User: The target is a DUF2384 domain-containing protein from Alphaproteobacteria.

Target sequence: MLTKAINRIADLWSIKNSDLGAILGVSPASISQLRNGARELSPETKEFELAQYLARLFHSLDAMVGSDDRAAKSWLNTENRELQARPIDLLKTIRGLVACADYLDGYLGTN

Starting nanobody, numbered sequentially along the chain: EVQLLESGGGLVQPGGSLRLSCAASGRTSSIYAMGWFRQAPGKGREFVATIIHLVNYTYYGDSVKGRFTISRDNSKNTAYLQMNSLRAEDTAVYYCAAATDVPSRRYREELYDYWGQGTQVTVSS

Co-folded model of the target and the binder:
């Protein structure tokens, strides 16, 4: 279930395998296997927890941009002055992933 | 296949509360998201709330935010909609819905694969 969701999210947002691997903390071989269905994310692993956070962030960003995939991709790949980085690069660390999630939760709370 | 059965609808006074339940059966392990939509007479379906339990995410329509709470009991494969501070404009048939894929446009009913038969909620003096 989560593996299918992550693959769908990567497709919708055109996330490169290299970026996805860095976000989930897994090797290029592991990402290739996840993307082609030869491997699934295993519960109780660090990469599963990171994948849960990425999926949660997907839904928050989708809400912020009103399901506009181009706007979502632009947000990920454009330097955000409040976050002081491109969100796609922040997602590659636990602290950055949480910071992006908190930023989006704050935005949705004011709408 | 997945079957959804709503319950908990009824007549309530303004300011009152109701809790709707949606019991899922069948291939419930395939459910990614569960949500609620409502349809008042002569109007289109309106998004109410969604829950994605695997990632602990909930989202609400603007008209119900702060008054309604969606939750899920995974051991019973049941989603709940707690409706507080009910108003006359909340009168509608409430439909439970389930999606087996990531609904990138979660407001759109066509992204939900399975639907219940609906339960009537009437808020009247």
């Amino acid at each position: 279930m989560l593996t299918k969701a992550i693959n769908r999210i990567a497709d919708l947002w055109s996330i490169k395998n290299s970026d996805l691997g860095a976000i989930l903390g897994v090797s290029p071989a592991s990402i290739s296997q996840l993307r082609n269905g030869a491997r699934e994310l295993s519960p109780e692993t660090k990469e599963f927890e990171l994948a849960q956070y990425l999926a949660r962030l997907f839904h928050s960003l989708d809400a912020m941009v009103g399901s506009d995939d181009r706007a979502a991709k632009s947000w990920l790949n454009t330097e955000n002055r409040e976050l002081q980085a491109r969100p796609i690069d922040l997602l590659k660390t636990i602290r950055g992933l949480v910071a992006c999630a908190d930023y989006l939760d704050g935005y949705l709370g004011t709408n | 296949e997945v079957q959804l059965l709503e319950s908990g609808g009824g007549l309530v006074q303004p300011g009152g509360s109701l809790r709707l339940s949606c019991a899922a059966s069948g291939r419930t392990s395939s459910i990614y998201a569960m949500g609620w939509f409502r349809q008042a007479p002569g109007k289109g379906r309106e998004f109410v709330a969604t829950i994605i339990h695997l990632v602990n995410y909930t989202y609400y329509g603007d008209s119900v935010k702060g008054r309604f709470t969606i939750s899920r009991d995974n051991s019973k494969n049941t989603a709940y909609l707690q409706m507080n501070s009910l108003r006359a404009e909340d009168t509608a048939v409430y439909y439970c819905a389930a999606a087996t894929d990531v609904p990138s446009r979660r407001y759109r009913e066509e992204l939900y694969d399975y639907w219940g038969q609906g339960t009537q909620v009437t808020v009247s003096s």

Every structure and binding outcome here comes from prediction, with nothing measured. What happens with D101V and P103N in the binder's CDR3?

Model: This mutant is predicted to weaken binding. D101 forms a salt bridge with target R8, while P103 only grazes target H59. After the edits, no reliable pose emerges. Valine cannot pair with a charge, and replacing proline may loosen the loop, so either could be responsible.

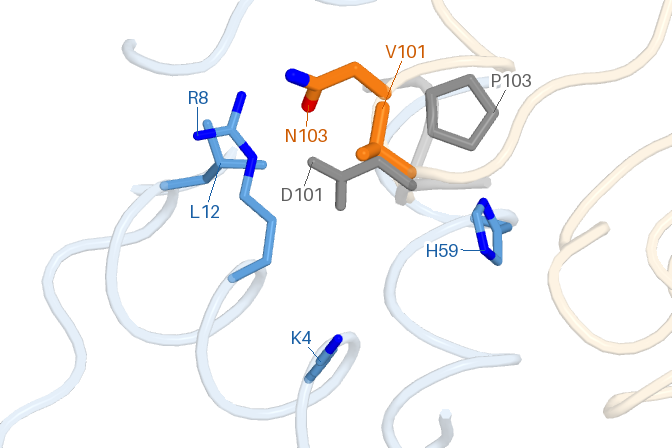
D101V and P103N near target K4, R8, L12 and H59, with old side chains gray, new ones orange and target residues blue. Dashes in these pictures mark polar contacts in a single prediction; the description keeps to bonds found in a majority of the models.

User: What about Y107W, further along CDR3?

Model: The edit is predicted to be neutral. Y107 has no consistent contact with the target, whereas the larger tryptophan rests against target D62, A63 and G66. That added contact brings no clear advantage here, and the parent sequence stays as it is.

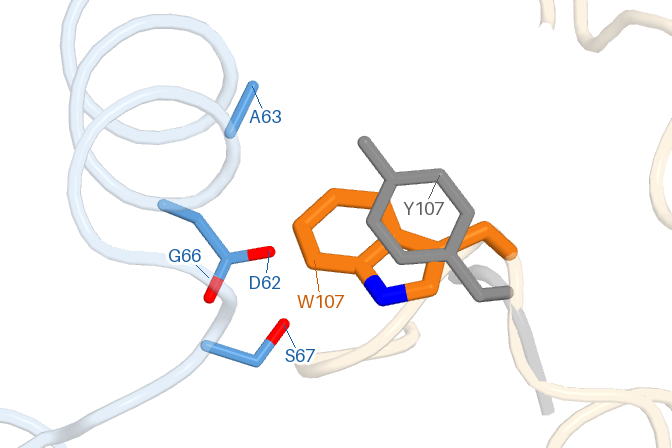
Y107W with target D62, A63, G66 and S67.

User: And D101N with V102Y?

Model: Together they are predicted to diminish binding. Tyrosine extends V102's contact with target A5 to M1 and K4, and binder R105 and R106 gain hydrogen bonds to the target's S67 backbone and H59, respectively. But uncharged N101 loses the salt bridge to target R8. That loss may outweigh the gains, though the tyrosine could also be at fault.

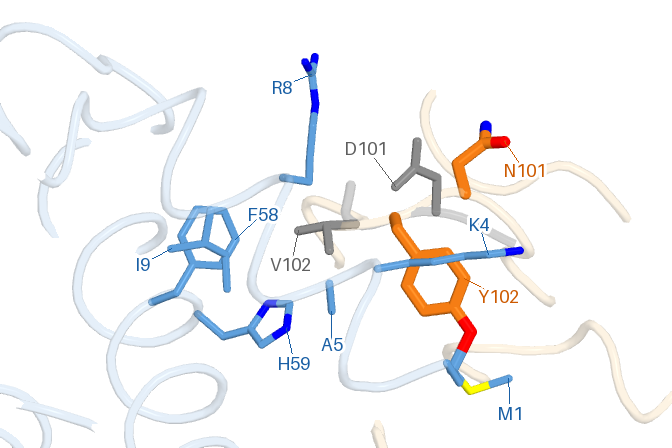
D101N and V102Y among target M1, K4, A5, R8 and H59.

User: How does Y32R in CDR1 fare?

Model: It is predicted to be strongly deleterious. Y32 lies against target M1, A5 and H59 and hydrogen bonds to that histidine. With arginine, the complex has no dependable pose. A flexible, charged chain is probably a poor substitute for a flat ring on this partly nonpolar patch.

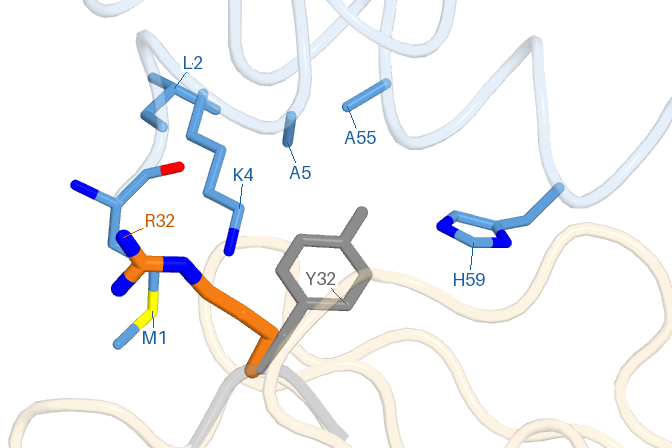
Y32R overlaid on the parent's pose, near target M1, A5 and H59.

User: What do S104F and R105G do in CDR3?

Model: They are predicted to strengthen binding. S104 makes no lasting contact, but phenylalanine nestles against target I9, L12, W13, H59 and D62. R105 leans on target S67, while glycine hydrogen bonds through its backbone to D62 and S67. Binder D101 also gains packing against target R8. Both burial of the ring and glycine's freedom to bend could contribute. This mutant becomes the parent sequence.

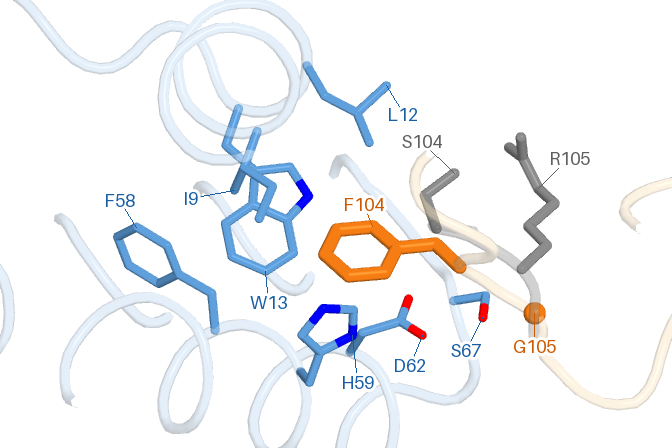
S104F and R105G with target I9, L12, W13, H59, D62 and S67.

User: What about Y32W on that parent?

Model: Binding is predicted to weaken sharply. Tyrosine's contacts with target M1, A5 and H59 give way to an uncertain pose. Tryptophan is aromatic too, but it is bulkier and has no hydroxyl, which suggests that the site needs tyrosine's particular shape or hydrogen bond.

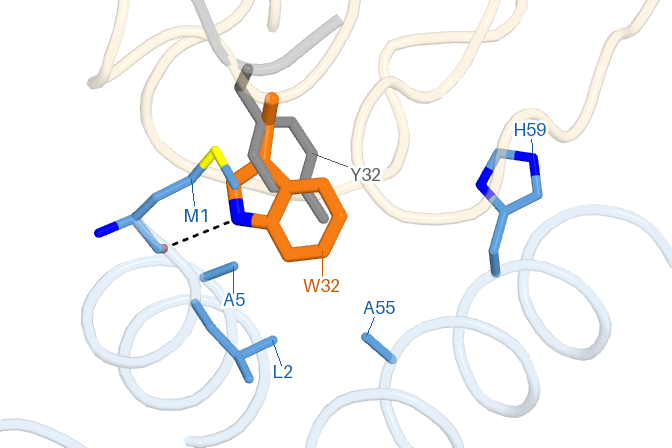
Y32W beside target M1, L2, A5, A55 and H59.

User: And S29G with Y32V, both in CDR1?

Model: The pair is predicted to be highly deleterious. S29 only brushes target M1, whereas Y32 both packs and hydrogen bonds, and the mutant cannot be placed with confidence. Short, nonpolar valine is the likelier cause, although glycine may also make the loop floppier.

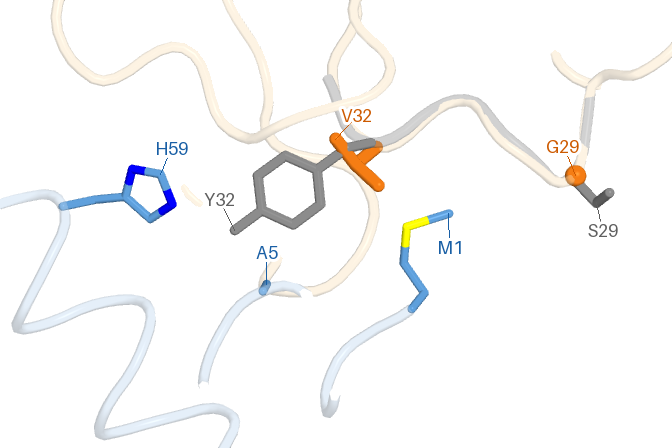
S29G and Y32V overlaid on the parent's pose, near target M1, A5 and H59.

User: What comes of S29D with L54K in CDR2?

Model: These edits are predicted to diminish binding greatly. L54 sits against target M1 and L2, with its backbone hydrogen bonded to Q52, and S29 is at the fringe of M1. The mutant has no convincing pose. Putting charges beside these greasy target side chains is plausibly costly, but the two effects cannot be separated.

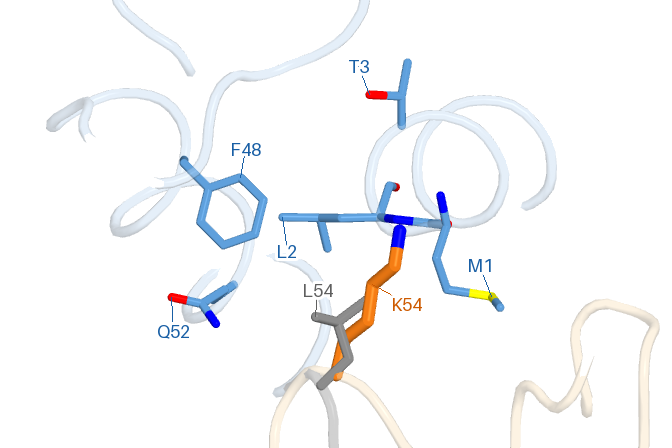
L54K overlaid on the parent's pose, near target M1, L2, F48 and Q52.

User: How about I31R in CDR1?

Model: It is predicted to weaken binding severely. I31 scarcely meets target M1, yet arginine leaves the pose unresolved. So slight a contact does not explain the result. Perhaps isoleucine supports the loop, or the positive charge sits badly near target K4.

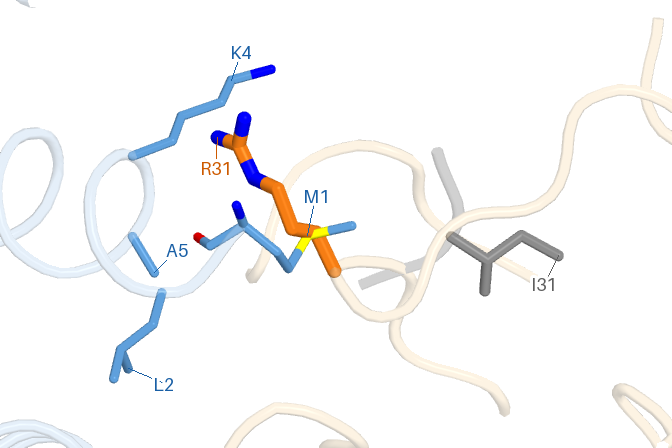
I31R overlaid on the parent's pose, near target M1, L2, K4 and A5.

User: What does Y32N do?

Model: This edit is predicted to be very deleterious, and no trustworthy pose remains. Asparagine can form hydrogen bonds, but it is probably too short to cover target M1 and A5 while reaching H59, as tyrosine does.

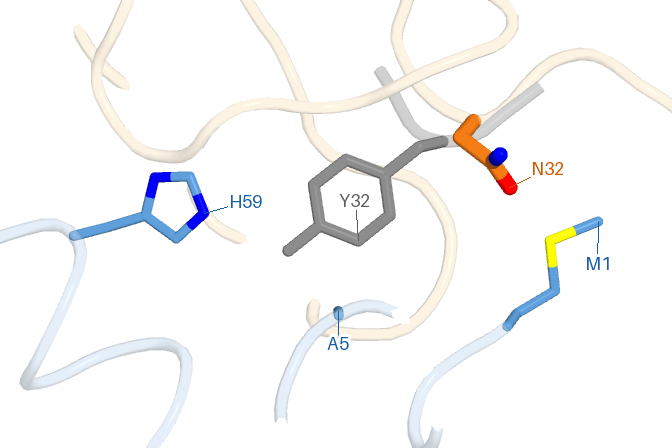
Y32N with target M1, A5 and H59.

User: And D101Y?

Model: The mutant is predicted to diminish binding substantially. Tyrosine still packs against target R8 but loses aspartate's salt bridge. Binder V55 also trades contact with target A55 for a backbone hydrogen bond to R56. Along with the valine and asparagine mutants, this suggests that the negative charge is what counts at 101.

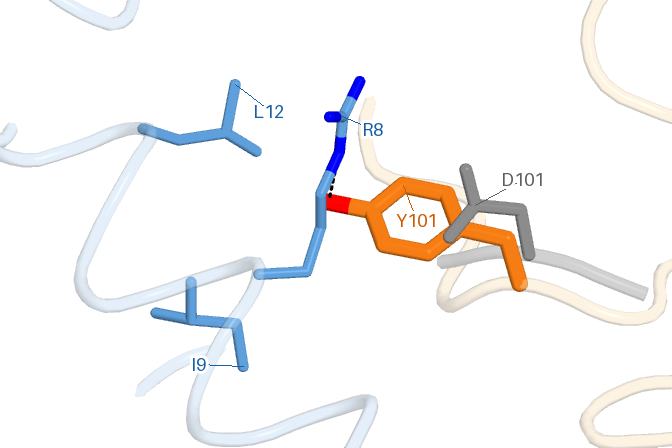
D101Y beside target R8, I9 and L12.

User: What about N56G in CDR2 with G105P?

Model: The combination is predicted to be deleterious. Binder position 56 loses a faint contact with target R56, and position 105 loses its backbone hydrogen bonds to target D62 and S67. The binder shifts: Y32 and I52 leave target H59, while Y32 picks up K4 and L54 picks up A5 and A55. Proline is rigid and lacks a backbone NH, making it the likelier culprit, though it is not tested alone.

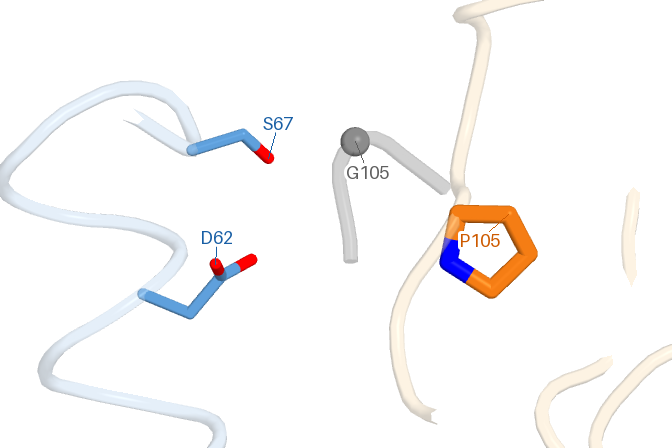
G105P with target D62 and S67.

User: How does I52S in CDR2 turn out?

Model: It is predicted to weaken binding markedly. I52 packs against target H59, and serine keeps contact and even adds a hydrogen bond. However, the pose moves. Binder L54 and V55 find new packing, but Y32 loses its hold on H59, and L54 loses its backbone bond to target Q52. Isoleucine's bulk seems to keep the surrounding contacts aligned.

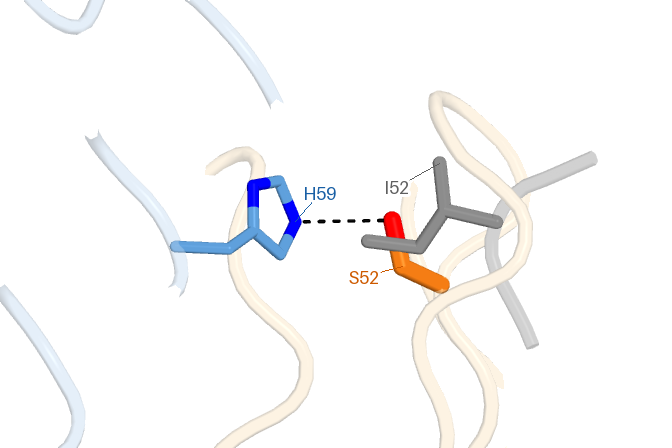
I52S beside target H59.

User: What does Y107W do on the current parent sequence?

Model: Here it is predicted to boost binding. Y107 just skims target G66, whereas tryptophan spreads over D62, A63, G66 and S67, at the cost of a salt bridge between binder R106 and target D62. The same edit is neutral on the starting sequence, so F104 and G105 may position the loop to make better use of the broad ring. W107 is carried forward.

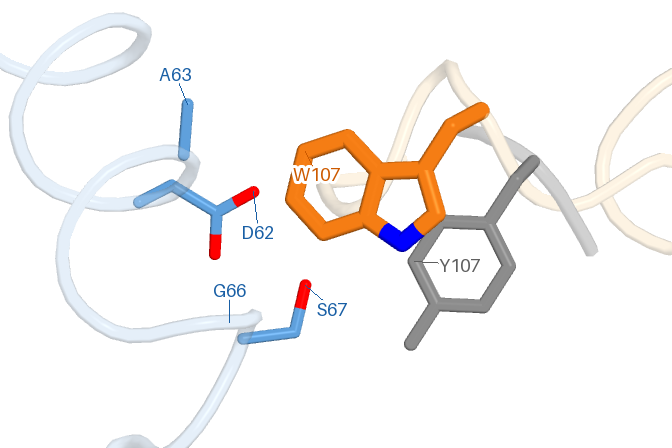
Y107W with target D62, A63, G66 and S67.

User: And F104N with R106S?

Model: This mutant is predicted to be beneficial. Asparagine gives up phenylalanine's contacts with target I9, W13, F58 and H59, keeps L12 and D62, and adds a hydrogen bond to D69. R106 has no stable contact, and serine lightly touches target D62. Binder P103 gains target R8, while V102 leaves A5. A polar side chain may suit the site's acidic edge, or dropping an idle arginine may help. Both edits enter the parent sequence.

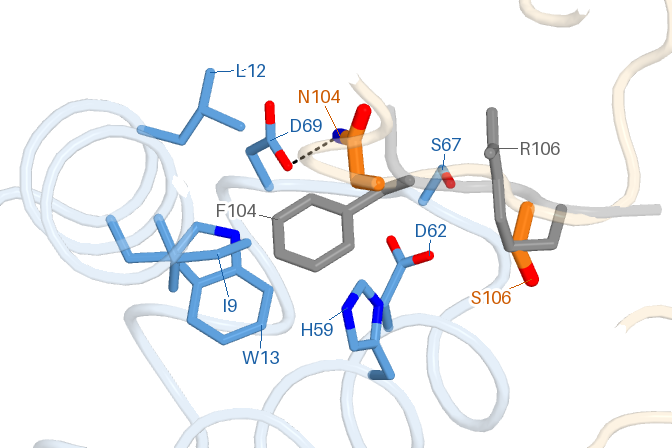
F104N and R106S among target I9, L12, W13, H59, D62, S67 and D69.

User: What about S30R in CDR1 with Y57N in CDR2?

Model: They are predicted to be strongly deleterious. Position 30 only grazes target M1 either way. Y57 covers target R56, H59 and S60 and hydrogen bonds to the H59 backbone. Asparagine still touches R56 and H59 and bonds to the R56 backbone and S60, while binder Y59 takes over the bond to H59. The contacts do not readily explain so large a drop, which could reflect the lost ring or the added charge.

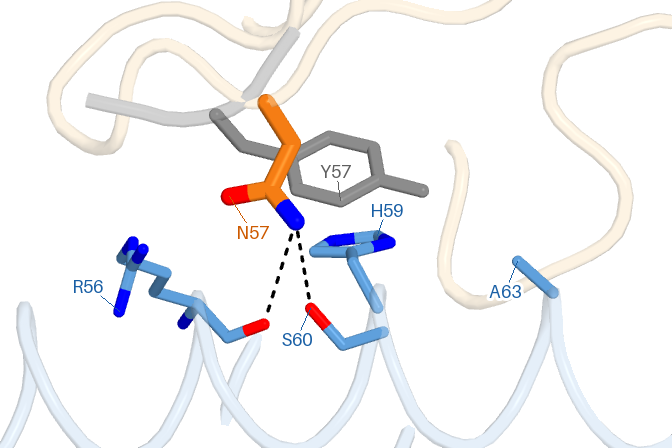
Y57N with target R56, H59, S60 and A63.

User: And S29N with I31R?

Model: Binding is predicted to diminish steeply. Both original residues sit at the edge of target M1, and the mutant has no credible pose. I31R has a similar effect alone on an earlier parent, so it may well account for this one.

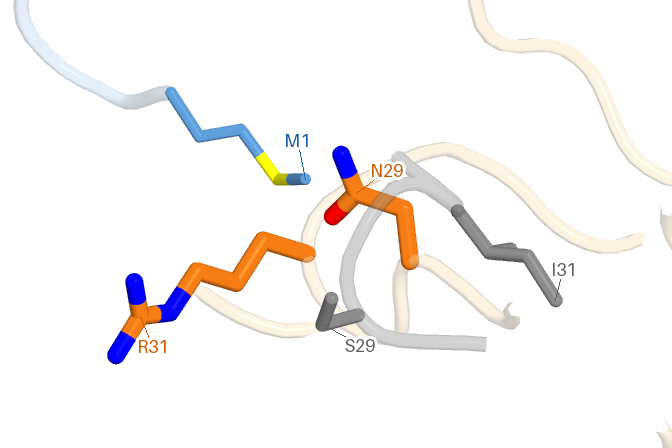
S29N and I31R overlaid on the parent's pose, near target M1.

User: Which design is best overall, and what does this target want?

Model: The best carries S104N, R105G, R106S and Y107W. It has a confidently modelled interface and is predicted to bind far more strongly than the start.

Final sequence: EVQLLESGGGLVQPGGSLRLSCAASGRTSSIYAMGWFRQAPGKGREFVATIIHLVNYTYYGDSVKGRFTISRDNSKNTAYLQMNSLRAEDTAVYYCAAATDVPNGSWREELYDYWGQGTQVTVSS

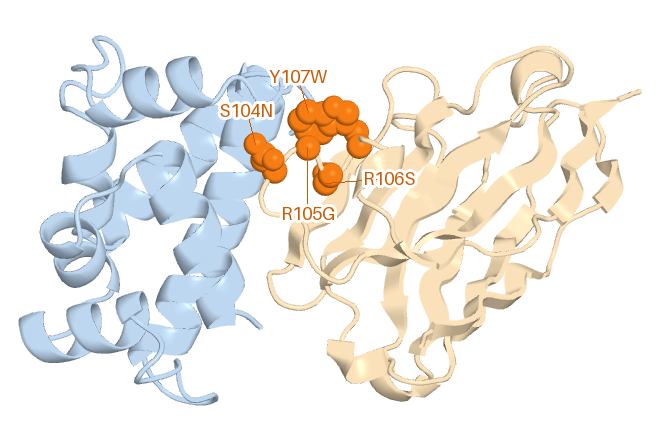
The whole final complex, with the target pale blue, the binder pale orange and side chains that differ from the start as orange spheres.

The predictions favor keeping the binder's grip around target H59: tyrosine at 32 for packing and a hydrogen bond, a bulky nonpolar isoleucine at 52 and, less certainly, tyrosine at 57. Nonpolar L54 covers target M1 and L2. Binder V55, Y59 and K65 also make contact but are untested.

In CDR3, they favor a negative charge at 101 facing target R8, and P103 resting on R8 and L12. Glycine at 105 bonds through its backbone to target D62 and S67, and in that setting tryptophan at 107 covers the end of the target helix and the adjoining loop. Asparagine at 104, reaching target D69, is favored together with a small serine at 106.

They disfavor replacing Y32, removing the charge at 101, shrinking I52 to serine and putting arginine at 31. Lysine at 54 and proline at 105 also look risky, though each appears only alongside another edit. Extra hydrogen bonds are not expected to make up for disturbing these anchors.